# Fitting a helical minibinder to a YceI-like protein

A surface that mixes greasy and charged side chains poses an awkward problem: a binder has to cover the hydrophobic patches without stranding the neighboring charges away from water. This site, on a lipid/polyisoprenoid-binding YceI-like domain-containing protein from Amycolatopsis, set tryptophans and prolines among arginines and glutamates, across strands and adjoining loops.

Target sequence: MPAETRFLPAAGDLALADPSSMDIDGRYTVRPGRCVTELTTRLFGIRWPHARLTVDHAVFTVSAEGATLAVELATASLRTPFPLPAKVVTGQGGLCAGESPSLGFTSDEVRIQDGVHITGRVAIGDSARDLVLDGELRHPERGHVILWLRGTLPPPRRPLRTGNPIVRLLARRPIRVEFAAEFVR

Starting three-helix minibinder: MITFEQKFRAKELEIEVFERSQESGEDLTKAYAAVERLQEAADDGDAAAMSKAIKLAEKYLNN

The two are predicted to dock like this:
């Protein structure tokens, strides 16, 4: 009568996977219109936008091998209300200089623990710059991930080629990066 | 905590307020104050302050 009632032979007991951990795995793409990327410099208590860019395509993956993030920004979508701060991004030697049609980020490592820490590279034409992003991942429901990430690009190693001293001063400041997006699977 | 919708709306308003102020050249002090409040509320994660900042920015754009 006592019996071995504790082991259901059903694979369910042996496969008691954490539903939330299994629910997060997958390949997520950015939801159109639910993303923002902004480059700013802080002056006088205000973050002054150098550029706002639309995300052309972004993919976030989570698997047993780890997580990855790839983002492609449309440089043609660049929106900036101020021509002098914009030259930090669009001027010769800047992030969107020349005729490059897009600006891309590719992660090297993604760590998800108490937040999100991502290291990777921003590709600009034929060159690249390291970028570290920190922030949070929200998983409000199955098939939905929200990333809110911040980072800082150091000043370029070479000064911008400009005769304008205001642009030269702005170009020596770190550029703050913000990326916020909803991803769906 | 602020929502993703509030964050997205705040970022839209920042650009619109900056653009309106550059096109008109009017009320620059009010424009910059509205942007500063949006940015402060976002940094603080304060949903109530964000709601007020959004209303202030919308008022600037509608007047």
């Amino acid at each position: 009568m006592p019996a071995e009632t504790r082991f259901l032979p059903a694979a369910g007991d042996l496969a008691l996977a954490d539903p939330s951990s299994m629910d997060i795995d997958g390949r997520y793409t950015v939801r159109p219109g639910r993303c923002v990327t902004e480059l700013t410099t802080r002056l006088f208590g205000i973050r002054w936008p150098h550029a706002r860019l639309t995300v052309d395509h972004a993919v976030f993956t989570v698997s047993a091998e780890g997580a990855t993030l790839a983002v492609e920004l449309a440089t043609a979508s660049l929106r900036t209300p101020f021509p002098l701060p914009a030259k930090v991004v669009t001027g010769q030697g800047g992030l969107c200089a020349g005729e490059s049609p897009s600006l891309g980020f590719t992660s090297d490592e993604v760590r998800i623990q108490d937040g999100v820490h991502i290291t990777g590279r921003v590709a600009i034409g034929d060159s690249a710059r390291d970028l570290v992003l920190d922030g949070e991942l929200r998983h409000p429901e199955r098939g939905h991930v929200i990333l809110w990430l911040r980072g800082t690009l150091p000043p370029p190693r070479r000064p911008l080629r400009t005769g304008n001293p205001i642009v030269r001063l702005l170009a020596r400041r770190p550029i703050r990066v913000e990326f916020a997006a909803e991803f769906v699977r | 905590m602020i929502t993703f919708e509030q964050k997205f709306r705040a970022k839209e308003l920042e650009i619109e307020v900056f653009e309106r102020s550059q096109e008109s050249g009017e009320d620059l002090t009010k424009a910059y104050a509205a942007v500063e409040r949006l940015q402060e509320a976002a940094d603080d994660g304060d949903a109530a302050a964000m709601s007020k900042a959004i209303k202030l920015a919308e008022k600037y754009l509608n007047n």

Nothing was measured in a lab: a model predicted every structure, and its interface score decided every outcome. Each trial made one or more replacements in the best design so far, called the reference, and was judged against it.

## Trial 1: F18Y

In the binder's first helix, F18 lay against target residues W48, P49, P81 and F82. The predicted effect of replacing it with tyrosine was negative. The model could not place the variant reliably, but the added hydroxyl may have been poorly suited to this cluster of largely nonpolar rings.

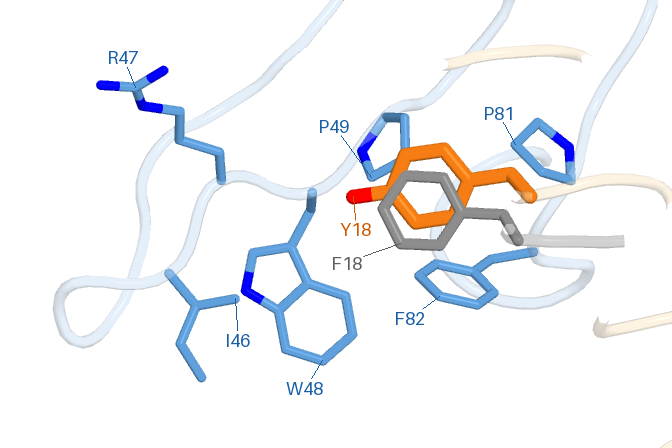
F18Y, with the old side chain in gray, the new one in orange, and target residues including W48, P49, P81 and F82 in blue. Here and below, any dashes link polar atoms that lie close in one sampled model; some don't hold up in repeat predictions, and the text doesn't count them.

## Trial 2: F4Y

The same replacement was made at binder F4, which touched the target's R34, I146, W148, A180 and A181. It was computed to be unfavorable. No dependable pose emerged, so the cost of burying a polar group in a mostly hydrophobic patch was only a plausible explanation.

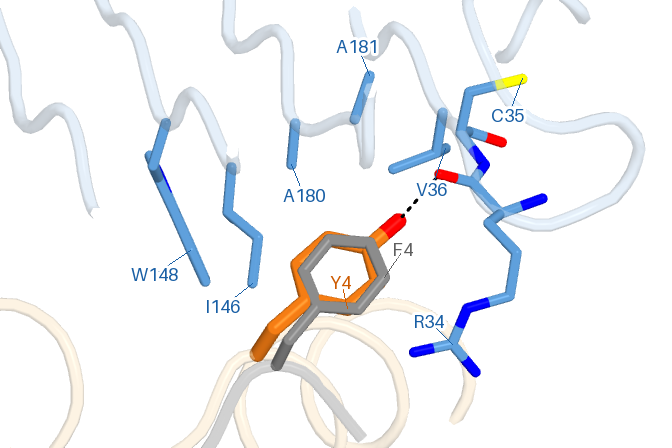
F4Y beside target residues R34, I146, W148, A180 and A181.

## Trial 3: F4K, Q22E and L56Y

Binder F4, on the patch around target I146, became lysine. Q22, which rested on target F82, became glutamate, and L56, in the third helix with no lasting target contact, became tyrosine.

The combination was predicted to be strongly deleterious, and its binding geometry was uncertain. A positive charge on a greasy patch beside target R34 was one suspect, though the three effects could not be separated.

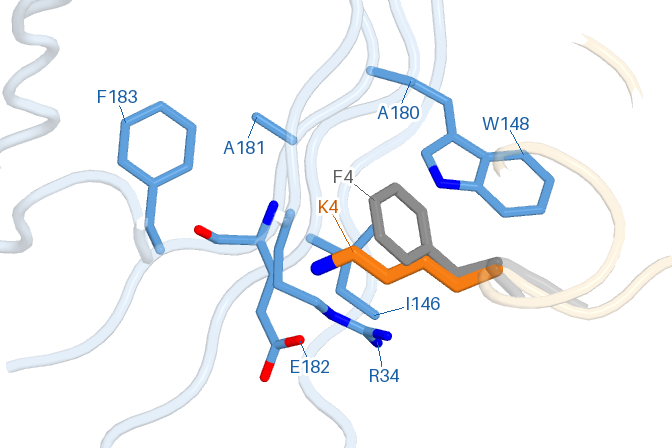
F4K, overlaid on the reference pose, near target R34, I146 and W148.

## Trial 4: F4L, I15F and Y32L

This time binder F4 became leucine. I15, which lay against target R52 and R79, became phenylalanine, while Y32, which met target W48 from the second helix, became leucine. The variant was superior by the score and became the reference.

L4 kept only the contact with target I146, and L32 stayed on W48. F15 retained both target arginines and also reached T80 and P81. A broad ring can lie flat against arginine and proline, which may have helped, but this trial alone could not assign the credit.

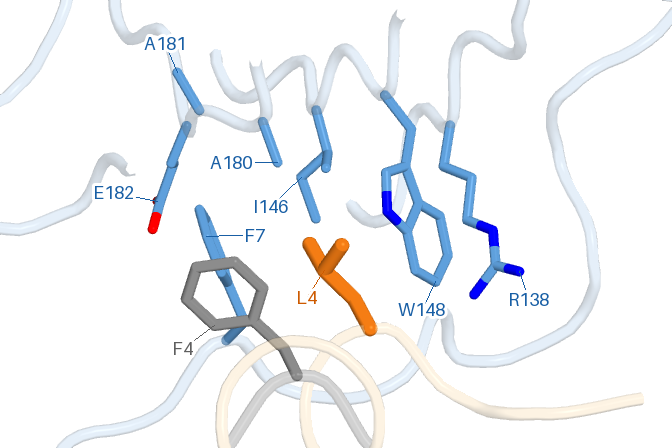
F4L with target residues I146, W148, A180 and E182.

## Trial 5: K7T, K11A and F15H

Binder K7 touched target W148 and paired with E178, close to the like charge of R150. Binder K11 formed salt bridges with target E38 and E178 and a backbone hydrogen bond with R52, while sitting near R47. Binder F15 covered target R52 and the loop from R79 to P81.

Replacing them with threonine, alanine and histidine had a strongly negative predicted effect and left no trustworthy pose. Removing salt bridges while making the ring more polar may have cost too much at once.

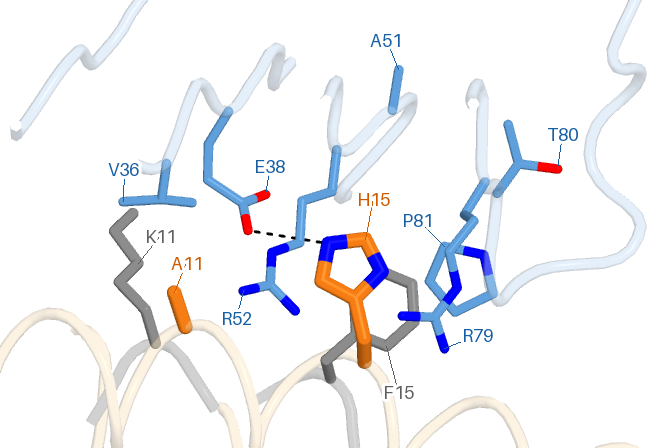
F15H and K11A near target E38, R52, R79 and P81.

## Trial 6: E5L

Binder E5 had no consistent target partner in the reference. Leucine here was predicted to be deleterious. It found no partner either, so the contacts did not explain the result.

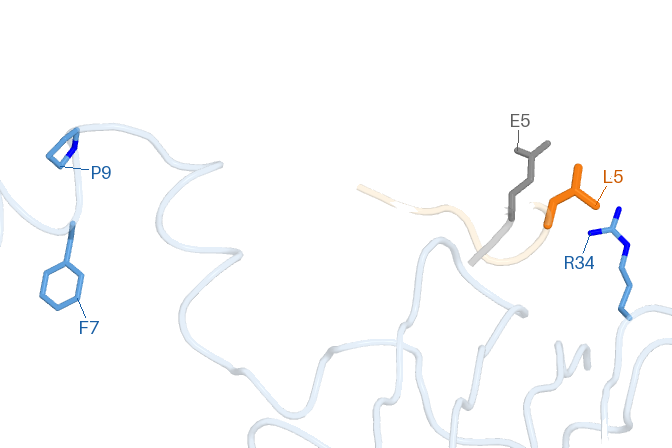
E5L with target residues F7, P9 and R34.

## Trial 7: Q39M

From the binder's second helix, Q39 leaned on target R47 and hydrogen-bonded to its backbone. Methionine in its place was computed to be highly unfavorable, and the model settled on no reliable complex. Methionine has a similar reach but no amide, suggesting that the hydrogen bond mattered more than filling the space.

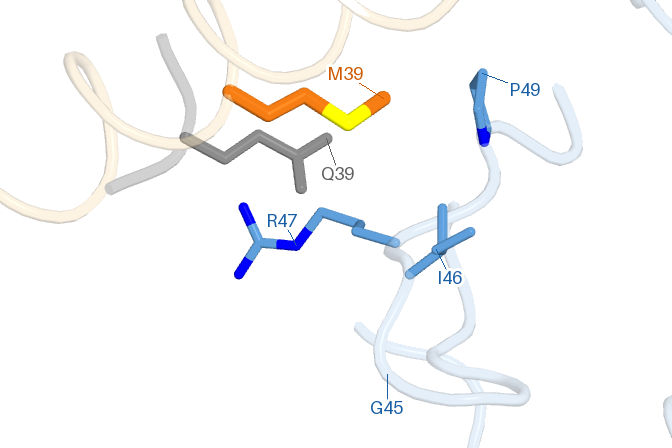
Q39M beside target G45, I46 and R47.

## Trial 8: F8E, Q39M and D43N

Q39M was tried again with two other binder replacements. F8, which covered target C35, V36 and A180, became glutamate, and D43, which formed a salt bridge with target R47, became asparagine.

This design was far inferior by the score and could not be placed with confidence. Q39M had produced a large drop alone, so the result said little about its companions.

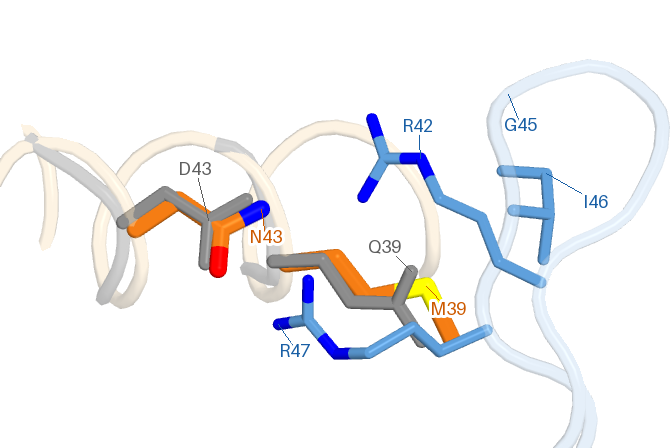
Q39M and D43N, overlaid on the reference pose, near target R42, I46 and R47.

## Trial 9: D43Y

Binder D43, the acidic partner of target R47, was replaced with tyrosine. The predicted effect was negative. Y43 made no persistent target contact, so the binder had apparently given up a salt bridge and received nothing in exchange.

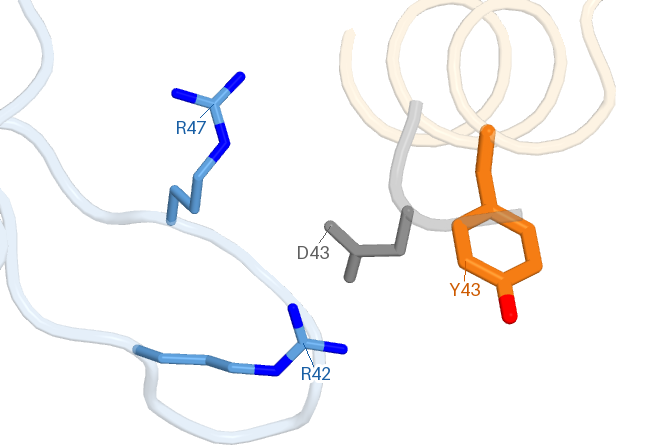
D43Y with target residues R42 and R47.

## Trial 10: F8L

Leucine replaced binder F8, the ring on target C35, V36 and A180. The replacement was predicted to be beneficial and was carried into the reference.

L8 touched target R34, C35 and V36. Contacts also appeared nearby, with binder M1, I2 and L4 meeting target R138, W148 and R34, respectively. A smaller hydrophobic side chain may have let the start of the binder settle more closely onto the target.

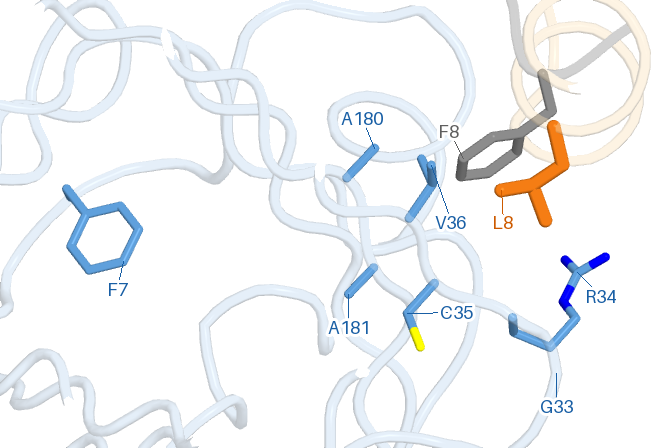
F8L among target R34, C35, V36 and A180.

## Trial 11: F15I

Binder F15, spread over target R52, R79, T80 and P81, was returned to the original isoleucine. The reversal was computed to be unfavorable.

I15 touched target P49, R79 and P81. Binder E19 gained a salt bridge to target R79 and binder Q22 a hydrogen bond to the P81 backbone, but binder F18 lost its contact with that proline. This single replacement showed a preference for phenylalanine, perhaps because broad ring packing was worth more than the new polar links.

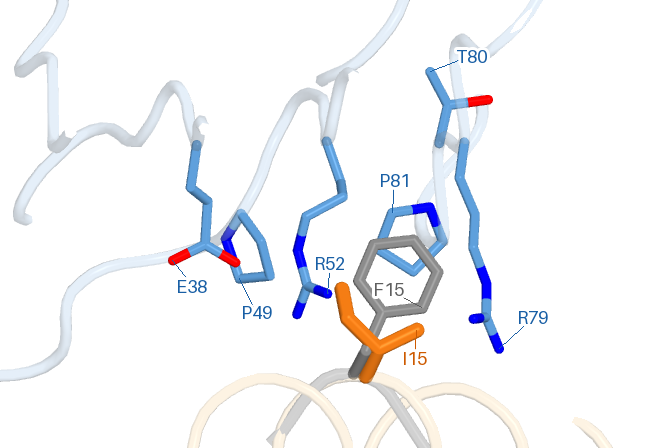
F15I beside target P49, R52, R79, T80 and P81.

## Trial 12: L4D, E19P and V35I

Binder L4 contacted target R34, I146 and E182, binder E19 rested on target P81, and binder V35 only grazed target I46. Changing them to aspartate, proline and isoleucine was predicted to be severely deleterious.

No credible pose was available to inspect. Aspartate would have brought an acid close to target I146 and E182, and proline tends to disrupt helices, so either could have contributed.

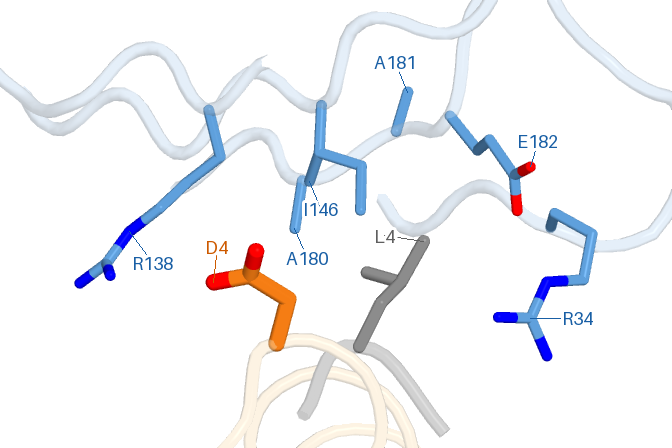
L4D near target R34, I146 and E182.

## Trial 13: M1Q, K11S and E14W

Binder M1, on target R138, became glutamine. K11, which touched target V36 and bridged E38 and E178, became serine. Binder E14, close to the like charge of E38, became tryptophan. Together they were computed to be very unfavorable.

The binder adopted a different pose. Q1 had no regular partner, S11 met target W48, and W14 lay among target L43, F44, I166 and L170. Losing the lysine's salt bridges while gaining a large ring may have drawn the binder into a poorer arrangement.

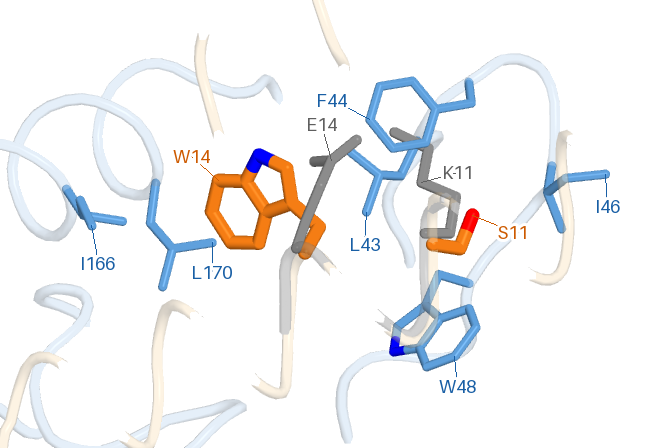
K11S and E14W, with the old binder overlaid on the new pose, near target L43, F44, W48, I166 and L170.

## Trial 14: K7L

Binder K7 lay against target W148 and A180 and formed a salt bridge with E178. With leucine there, the design was far superior by the score and took over as the reference.

L7 kept the W148 contact without the salt bridge. Binder A42 also reached that tryptophan, and binder Q22 hydrogen-bonded to the backbone of target P81. Leucine probably offered the indole a better partner with no charge to desolvate, while binder K11 still paired with target E178.

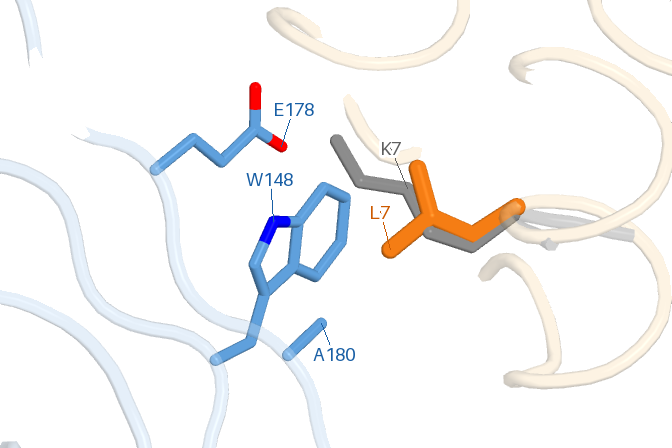
K7L with target residues W148, E178 and A180.

## Trial 15: E5D, F18W and D43N

Binder E5, now paired with target R34, was shortened to aspartate. F18, on target W48, P49, P81 and F82, became tryptophan, and D43, paired with target R47, became asparagine. The set was predicted to be about neutral, and the reference was unchanged.

D5 kept its salt bridge and W18 touched the same residues, whereas N43 only brushed R47 and binder E19 lost contact with target P81. Each replacement may have been tolerated, or gains and losses may have canceled.

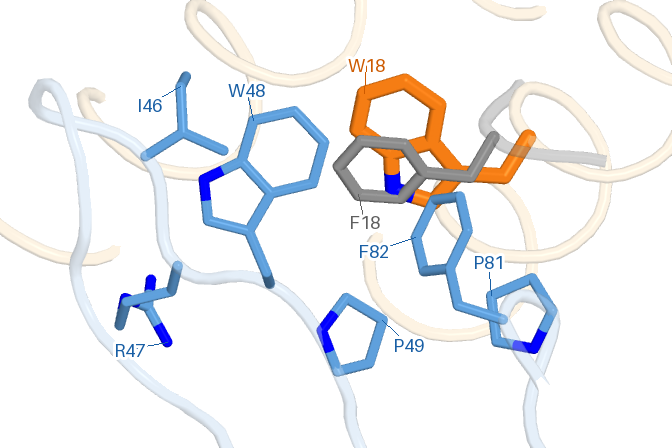
F18W among target W48, P49, P81 and F82.

## Trial 16: E14L

Leucine replaced binder E14, whose negative charge sat near that of target E38. The variant was inferior by the score.

L14 reached target P49 and binder K11 gained packing against E38, but binder L32 lost contact with target W48. That loss may have outweighed any relief from charge repulsion.

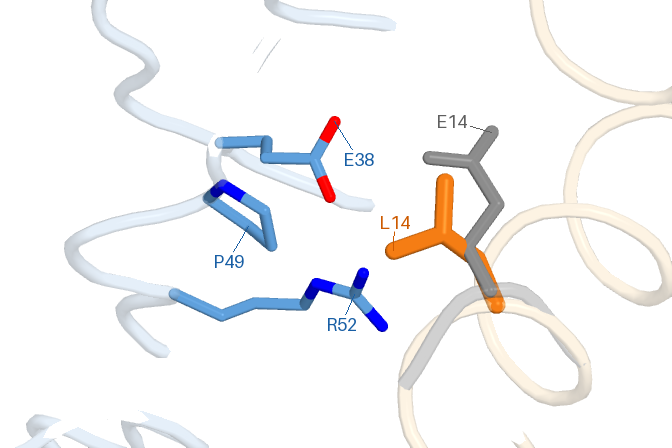
E14L near target E38, P49 and R52.

## What this target wanted from a binder

The best design was the reference from trial 14, carrying F4L, K7L, F8L, I15F and Y32L. It was far superior to the start by the score, and its interface was predicted with confidence.

Final sequence: MITLEQLLRAKELEFEVFERSQESGEDLTKALAAVERLQEAADDGDAAAMSKAIKLAEKYLNN

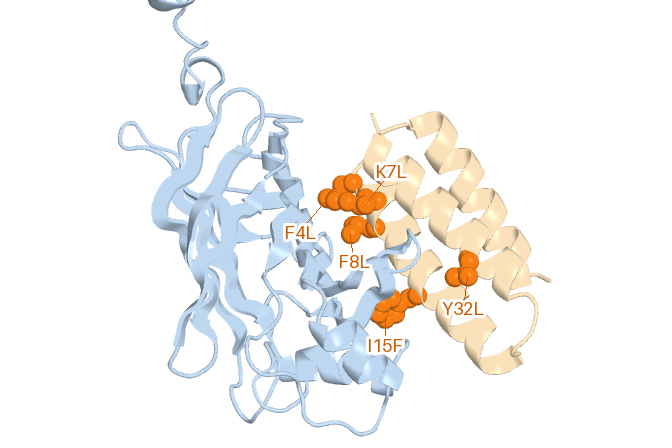
The final complex, with the target in pale blue, the binder in pale orange and the side chains that differ from the start as orange spheres.

The predictions favored a first helix with two hydrophobic patches and a charge between them. At one end, binder leucines 4, 7 and 8 covered target I146, W148 and the stretch from R34 to V36. L7 and L8 each helped as single replacements, whereas L4, like L32 on target W48, arrived only in a group. At the other end, phenylalanines at binder positions 15 and 18 suited the surface around target P49 and P81, with tryptophan tolerated at 18 in one combination.

Between the patches, binder K11 paired with target E38 and E178. Both designs lacking it fell sharply, though each carried other replacements. On the second helix, the predictions favored glutamine at 39 for the backbone of target R47, and aspartate over tyrosine at 43 for its side chain.

They argued against tyrosine at binder positions 4 and 18, leucine at 5 and 14, and methionine at 39. Less directly, they also disfavored a charge at 4 or a proline within the first helix. Added hydrophobicity paid off only in particular places, most clearly opposite target W148.